Side-chain changes in a nanobody against a DUF721 protein

The target was a bacterial DUF721 domain-containing protein.

Target sequence: MRSLRELLERAAPPGVLEAARVLQAWEKVAGEDGLRADAEYRSGRLVLSASTSADAQELALRSESLRRRVNQHLGAEVVRELRVRSGTAR

Starting nanobody, numbered sequentially and not by an antibody scheme: QVQLVESGGGLAQAGGSLRLSCAASGRDEEYSIGAWFRQPPGKEREFVAAGVRRRINTYYADSVKGRFTISRDNAKNTVYLQMNSLKPEDTAVYYCAAIPDLFSDPLIQEDYWGQGTQVTVSS

Co-folded model of the target and the binder:
């Protein structure tokens, strides 16, 4: 029987495995720095949502560094843009 | 280790609804991907729906889009598949499945499957 990962790759809509990998990598980066933000990912864009404007501003100042660290965990330039906003992720 | 247990299957009329549950147990109760597959009689196992851990990212097979909804109750560590507008073609054994860690070597860390729950939709 094919592995679950092979089944998802062949049968699920495009981007399921990529999104899951990006979001898992974000959780590792966030854990290393003690960051709290909801995250969503689509087609090269990672969006972080912070509960306050001050937290969002801090994340935005670090956004390029955070993007590079996420991609470092992924081993490739998967996240091309990291955006930060105030509020819950969609 | 994580154990997945499906429930909520059974007999429904066409046009009806059922809600499947997949309860996960174990110390590492989170997983990177949770998914539902189904195996219709005489056919291979096919994808139904998937959700990414702790996120709103959800994905559906075209045949169920608009009728089925995947959701999660984190307090109960349970994933649901709400199936509305059921058709006889939805008759199948439904399996939940999970990938706990996408960065682990799959030869070392196995992915998890539930035992399956039968859904039968009559005309």
């Amino acid at each position: 029987m094919r592995s679950l990962r092979e089944l998802l790759e062949r049968a699920a809509p495009p981007g399921v495995l990529e999104a899951a990998r990006v979001l898992q990598a974000w959780e590792k980066v966030a854990g290393e720095d003690g960051l709290r933000a909801d995250a969503e990912y689509r087609s090269g864009r990672l969006v972080l949502s912070a509960s306050t404007s001050a937290d969002a501003q801090e994340l935005a100042l670090r956004s390029e560094s955070l993007r590079r660290r996420v991609n470092q965990h992924l081993g490739a330039e998967v996240v091309r843009e990291l955006r930060v906003r105030s509020g819950t992720a969609r | 280790q994580v154990q997945l247990v499906e429930s909520g299957g059974g007999l429904a009329q066409a046009g009806g609804s059922l809600r499947l549950s997949c309860a996960a147990s174990g110390r590492d109760e989170e997983y990177s991907i949770g998914a539902w597959f189904r195996q219709p009689p005489g056919k291979e196992r096919e994808f139904v729906a998937a959700g990414v851990r702790r996120r709103i990212n959800t994905y559906y097979a075209d045949s169920v889009k608009g009728r089925f909804t995947i959701s999660r109750d984190n307090a109960k560590n349970t994933v649901y598949l709400q199936m509305n507008s059921l058709k006889p073609e939805d008759t199948a054994v439904y399996y939940c499945a999970a990938i706990p860690d996408l960065f682990s070597d799959p030869l070392i860390q196995e992915d998890y499957w539930g035992q399956g729950t039968q859904v039968t939709v009559s005309s």

All structures and outcomes here were computed predictions, and none was measured.

The starting nanobody was the first template, the design to be mutated and compared against. E30N changed a CDR1 glutamate that had no stable contact with the target. The variant's predicted binding was about on par with the template's. The asparagine did not engage the target either, which probably explains why losing the charge mattered little. The mutation was not kept.

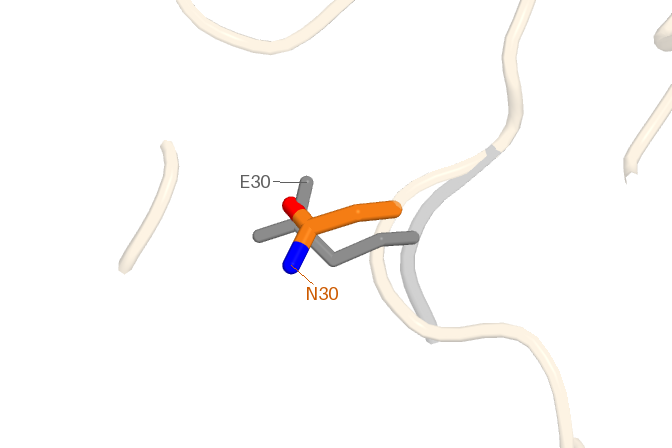
E30N, with the old side chain gray and the new one orange; target residues, blue in other close-ups, are too distant to appear. These views use one predicted model apiece and draw its polar contacts as dashes; the description keeps to bonds found in a majority of the models.

Y31F/V52L removed a hydroxyl from a CDR1 tyrosine with no lasting target contact and enlarged a CDR2 valine that lay against target A20 and L23. Scoring the pair suggested better binding, and it became the template. Binder F31 stayed out of contact, while L52 kept the valine's partners and added target A19. The longer side chain plausibly covered more of this nonpolar helix face, although neither mutation was tested alone.

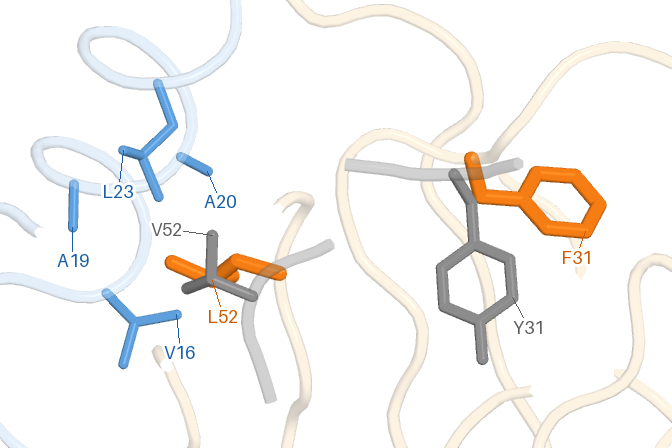
Y31F/V52L, with target V16, A19, A20 and L23.

I56L shifted the branch point of a CDR2 side chain resting on target E40. With this mutation, predicted affinity held roughly steady, and the template stayed as it was. Leucine rested on the same glutamate, so the exact shape of a nonpolar residue seemed unimportant here.

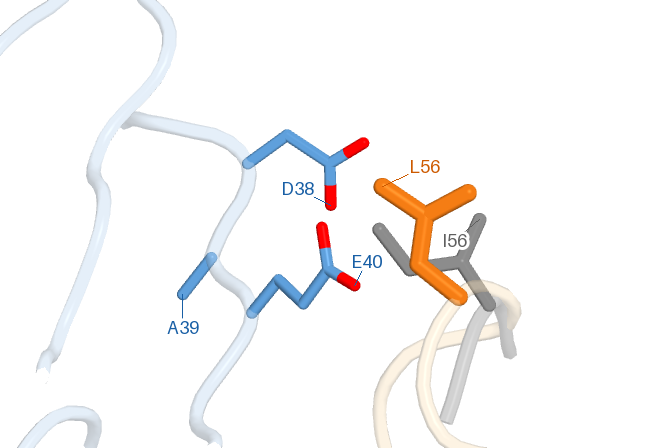
I56L, with target D38, A39 and E40.

D101L replaced a CDR3 aspartate that hydrogen-bonded to target Q24. Judged against the template, the variant's modelled hold was far looser. Leucine made no persistent contact, and the salt bridge from binder R54 to target E27 also disappeared. A hydrocarbon side chain cannot accept a hydrogen bond from glutamine, which was the likely problem.

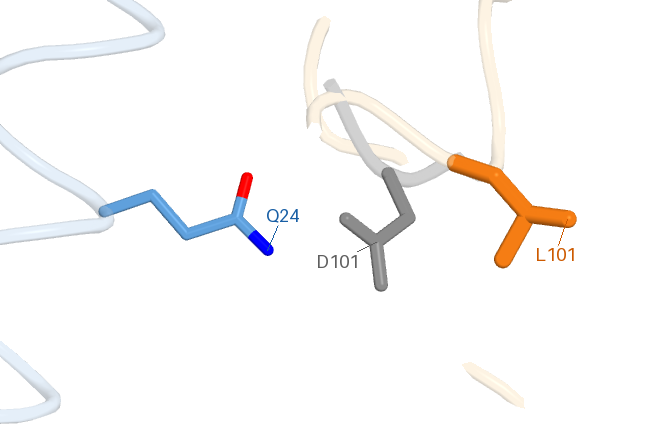
D101L, with target Q24.

R53I replaced a CDR2 arginine that leaned on target Q24 and formed a salt bridge with target E27. The variant's predicted affinity sank far below the template's. Isoleucine kept neither contact, presumably because it lacked both the reach and the charge. Binder R55 gained a salt bridge to target E27, but this did not make up the loss.

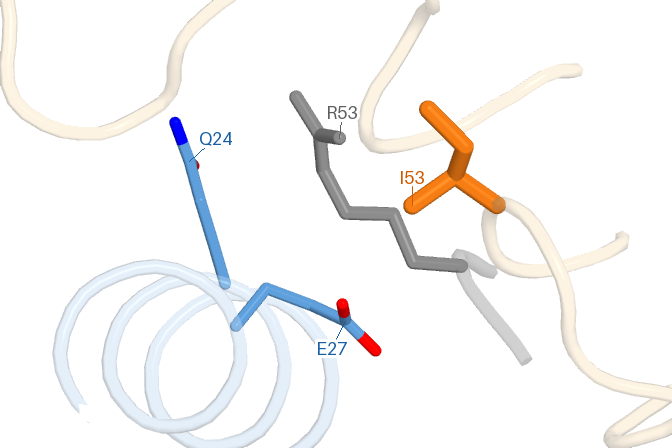
R53I, with target Q24 and E27.

A50L/L52I altered two CDR2 residues: an alanine that only grazed target V16, and the leucine covering target A19, A20 and L23. This binder was predicted to be much looser than the template. Its L50 now pressed on target V16, but its I52 lost target A19, and its N57 lost a hydrogen bond to the backbone of target Y41. Extra bulk or branching near the backbone may have disturbed the fit, and the two effects could not be separated.

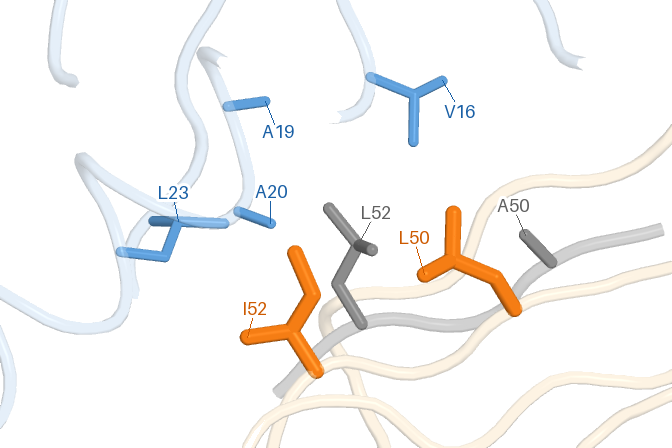
A50L/L52I, with target V16, A19, A20 and L23.

I33F/N57I changed a CDR1 isoleucine touching target L8 and A20, and a CDR2 asparagine that touched target L23 and hydrogen-bonded to the backbone of target A39 and Y41. Scoring suggested far poorer binding. The variant could not be placed reliably on the target, so its contacts were unknown. Crowding by the phenyl ring and loss of the asparagine's amide were both possible causes.

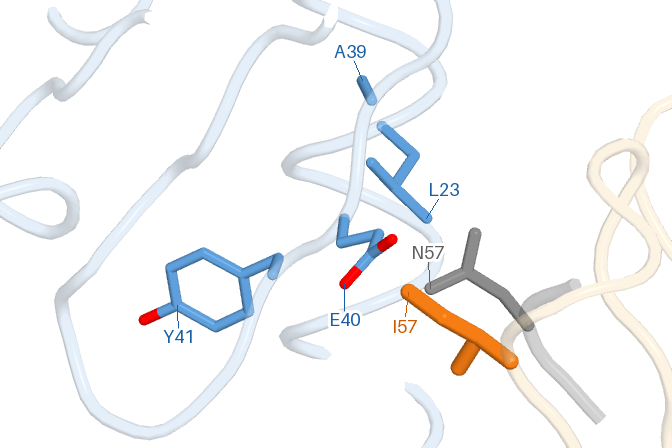
N57I, with target L23, A39, E40 and Y41.

I99L reshaped a CDR3 residue seated on target L4 and R5. Through this change, computed affinity fell. Leucine touched the same residues, but target R5 lost its salt bridge to binder D111 and its packing against binder Q109. Isoleucine's shape may have helped to organize the surroundings of that arginine.

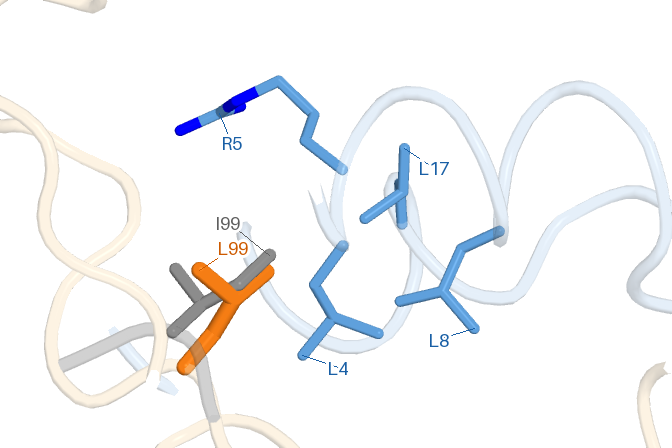
I99L, with target L4, R5, L8 and L17.

I99T put a smaller, polar residue in the same seat on target L4 and R5. Compared with the template, the predicted hold was looser. Threonine retained only target L4, and binder Q109 also let go of target R5. Threonine branches where isoleucine does, so the position seemed to need nonpolar bulk as well as that branching.

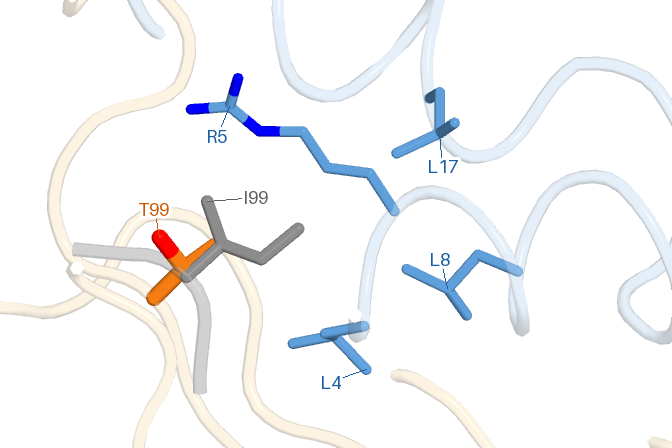
I99T, with target L4, R5, L8 and L17.

A97V enlarged a CDR3 alanine in contact with target L4. The variant's expected affinity dropped below the template's. Valine met the same leucine and gained no partner, while binder Q109 parted from target R5 and binder R54 from target E27. Perhaps the space suited only a methyl group, and anything more shifted the binder.

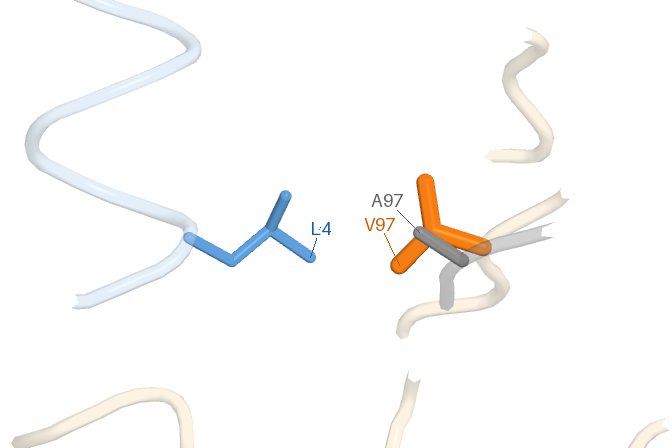
A97V, with target L4.

L102K introduced a charge at a CDR3 leucine that lay on target A20 and R21 and hydrogen-bonded through its backbone to target Q24. Binding was predicted to be far weaker than the template's. Lysine found no stable partner, and binder S32, R53 and D101 all lost contacts with target Q24. A positive charge was probably ill suited to a site formed by an alanine and an arginine.

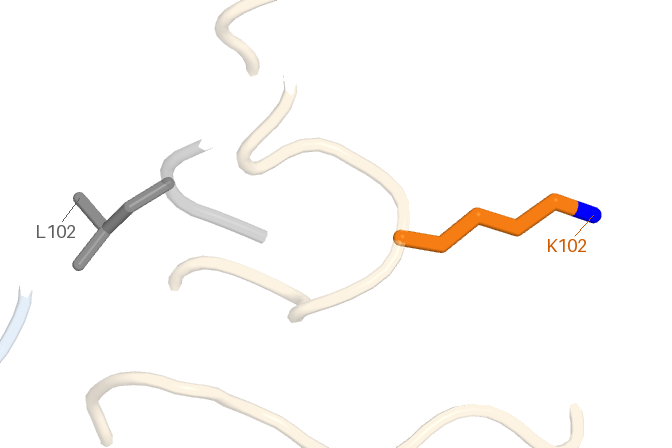
L102K, with the old binder laid onto the new pose and no target residue near enough to draw.

I99Y/D101F placed aromatic rings where the binder's isoleucine met target L4 and R5 and its aspartate bonded to target Q24. Scoring pointed to much poorer binding. Tyrosine kept only target L4, and phenylalanine merely brushed target Q24, which also lost its hydrogen bonds to binder S32 and L102. Smaller replacements at each position had already been unfavorable, so either ring could have contributed.

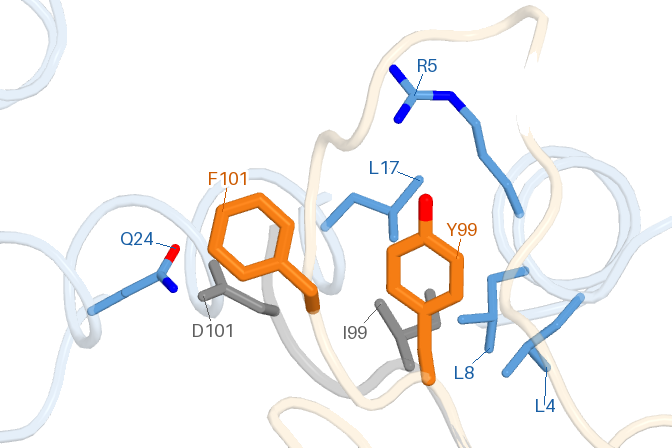
I99Y/D101F, with target L4, R5, L8, L17 and Q24.

R53Q/I99L neutralized the arginine that engaged target Q24 and E27, and again changed the isoleucine on target L4 and R5. With these mutations, modelled affinity fell. Glutamine only skimmed target L23 and E27, and leucine traded target R5 for L8. The missing salt bridge was a plausible cost, but I99L had been unfavorable alone, so the glutamine's share was uncertain.

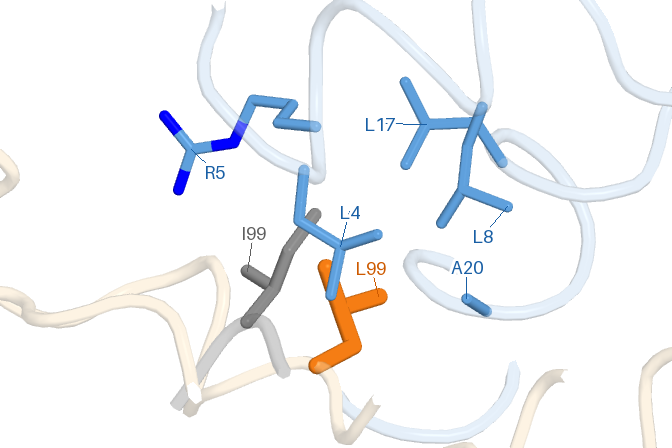
I99L in the double variant, with target L4, R5, L8, L17 and A20.

I56R, still on the Y31F/V52L template, put a positive charge on the CDR2 position resting on target E40. Against that template, the predicted hold was firmer, and the mutation was carried forward. Arginine lay against the same glutamate without a salt bridge, so the contacts did not explain the gain. Since leucine had made little difference here, general attraction to the acidic target D38 and E40 was a reasonable guess.

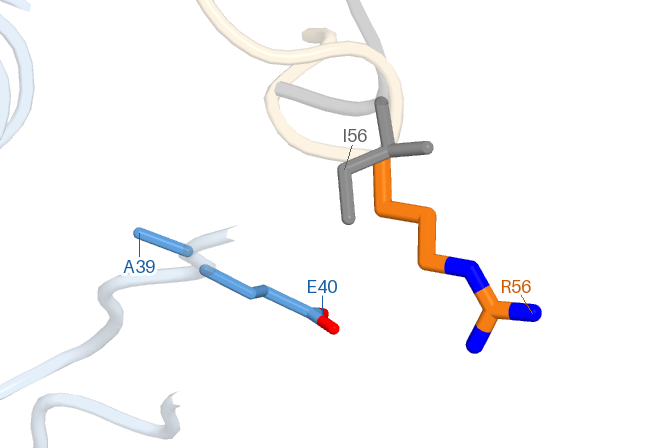
I56R, with target A39 and E40.

L102V shortened the CDR3 leucine that lay on target A20 and R21 and bonded through its backbone to target Q24. The variant's computed affinity rose above the template's, and it became the new template. Valine preserved those contacts and also nestled against target Q24. Target R5 gained hydrogen bonds to the backbone of binder D101, V102 and S104, along with packing from binder P106. A compact nonpolar residue, unlike the long, charged lysine, apparently let the loop settle closer.

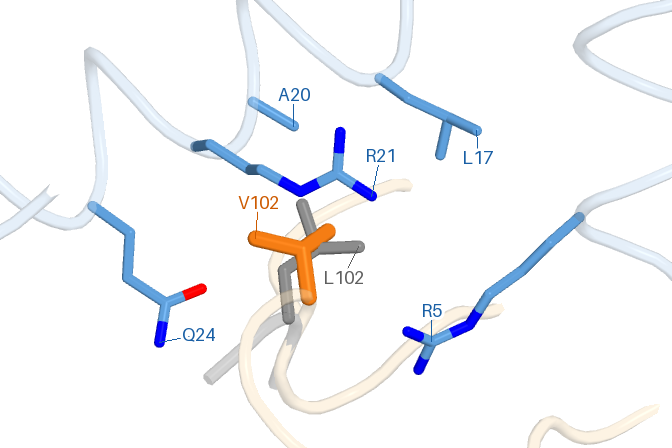
L102V, with target R5, L17, A20, R21 and Q24.

S32P replaced a CDR1 serine that hydrogen-bonded to target Q24. The binder was predicted to be looser than the template, and serine was retained. Proline made only glancing contact with target A20 and Q24, and binder R53 no longer leaned on that glutamine. Proline has neither a hydroxyl nor a backbone NH, so the lost hydrogen bond was the likely cause.

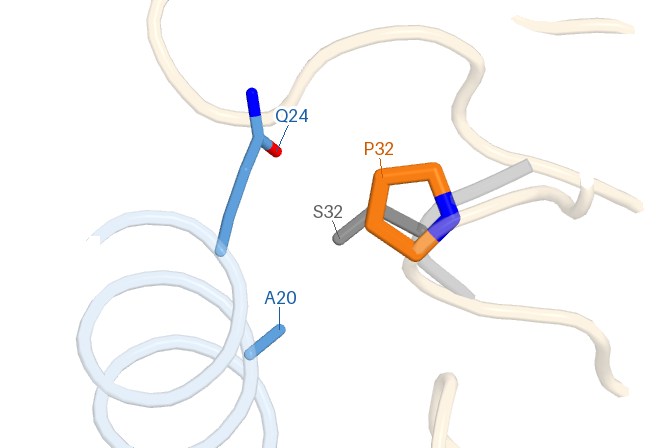
S32P, with target A20 and Q24.

The best design overall carried Y31F/V52L/I56R/L102V. Its interface was modelled with confidence, and it was predicted to bind far better than the starting nanobody.

Final sequence: QVQLVESGGGLAQAGGSLRLSCAASGRDEEFSIGAWFRQPPGKEREFVAAGLRRRRNTYYADSVKGRFTISRDNAKNTVYLQMNSLKPEDTAVYYCAAIPDVFSDPLIQEDYWGQGTQVTVSS

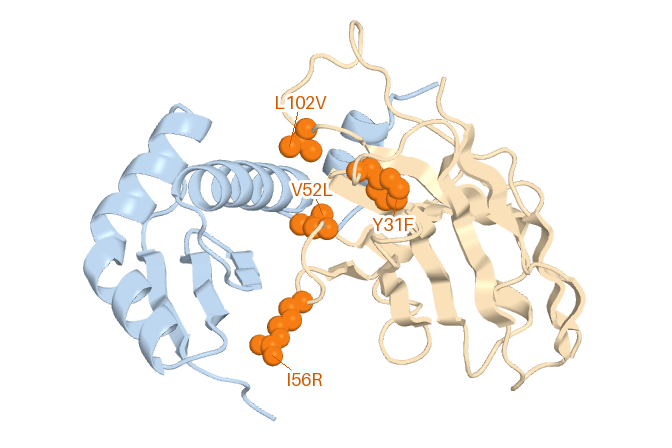
The final complex, with the target pale blue, the binder pale orange and the side chains of Y31F/V52L/I56R/L102V as orange spheres.

The predictions favored closely fitted nonpolar side chains over the target's helices: alanine at binder position 97, isoleucine at 99, valine at 102 and, on the evidence of paired mutations only, leucine at 52. Binder I33, F37, F47, Y59 and W113 covered the nonpolar surface from target L4 to A20, and binder F103 lay on target R21, Q24 and L74, though none of these was varied alone.

They also favored polar partners for the target's polar residues. Target Q24 was best served by hydrogen bonds from binder S32, D101 and the backbone at 102, target E27 by binder R53 and R54, and target R5 by the CDR3 backbone and binder D111. Binder N57 bonded to the backbone of a target strand, and arginine was preferred at binder position 56 despite the nearby target R85. The changes to avoid, by these predictions, were nonpolar replacements for the polar partners of target Q24 and E27, lysine at binder position 102, extra bulk at 97, and any of the tested departures from isoleucine at 99.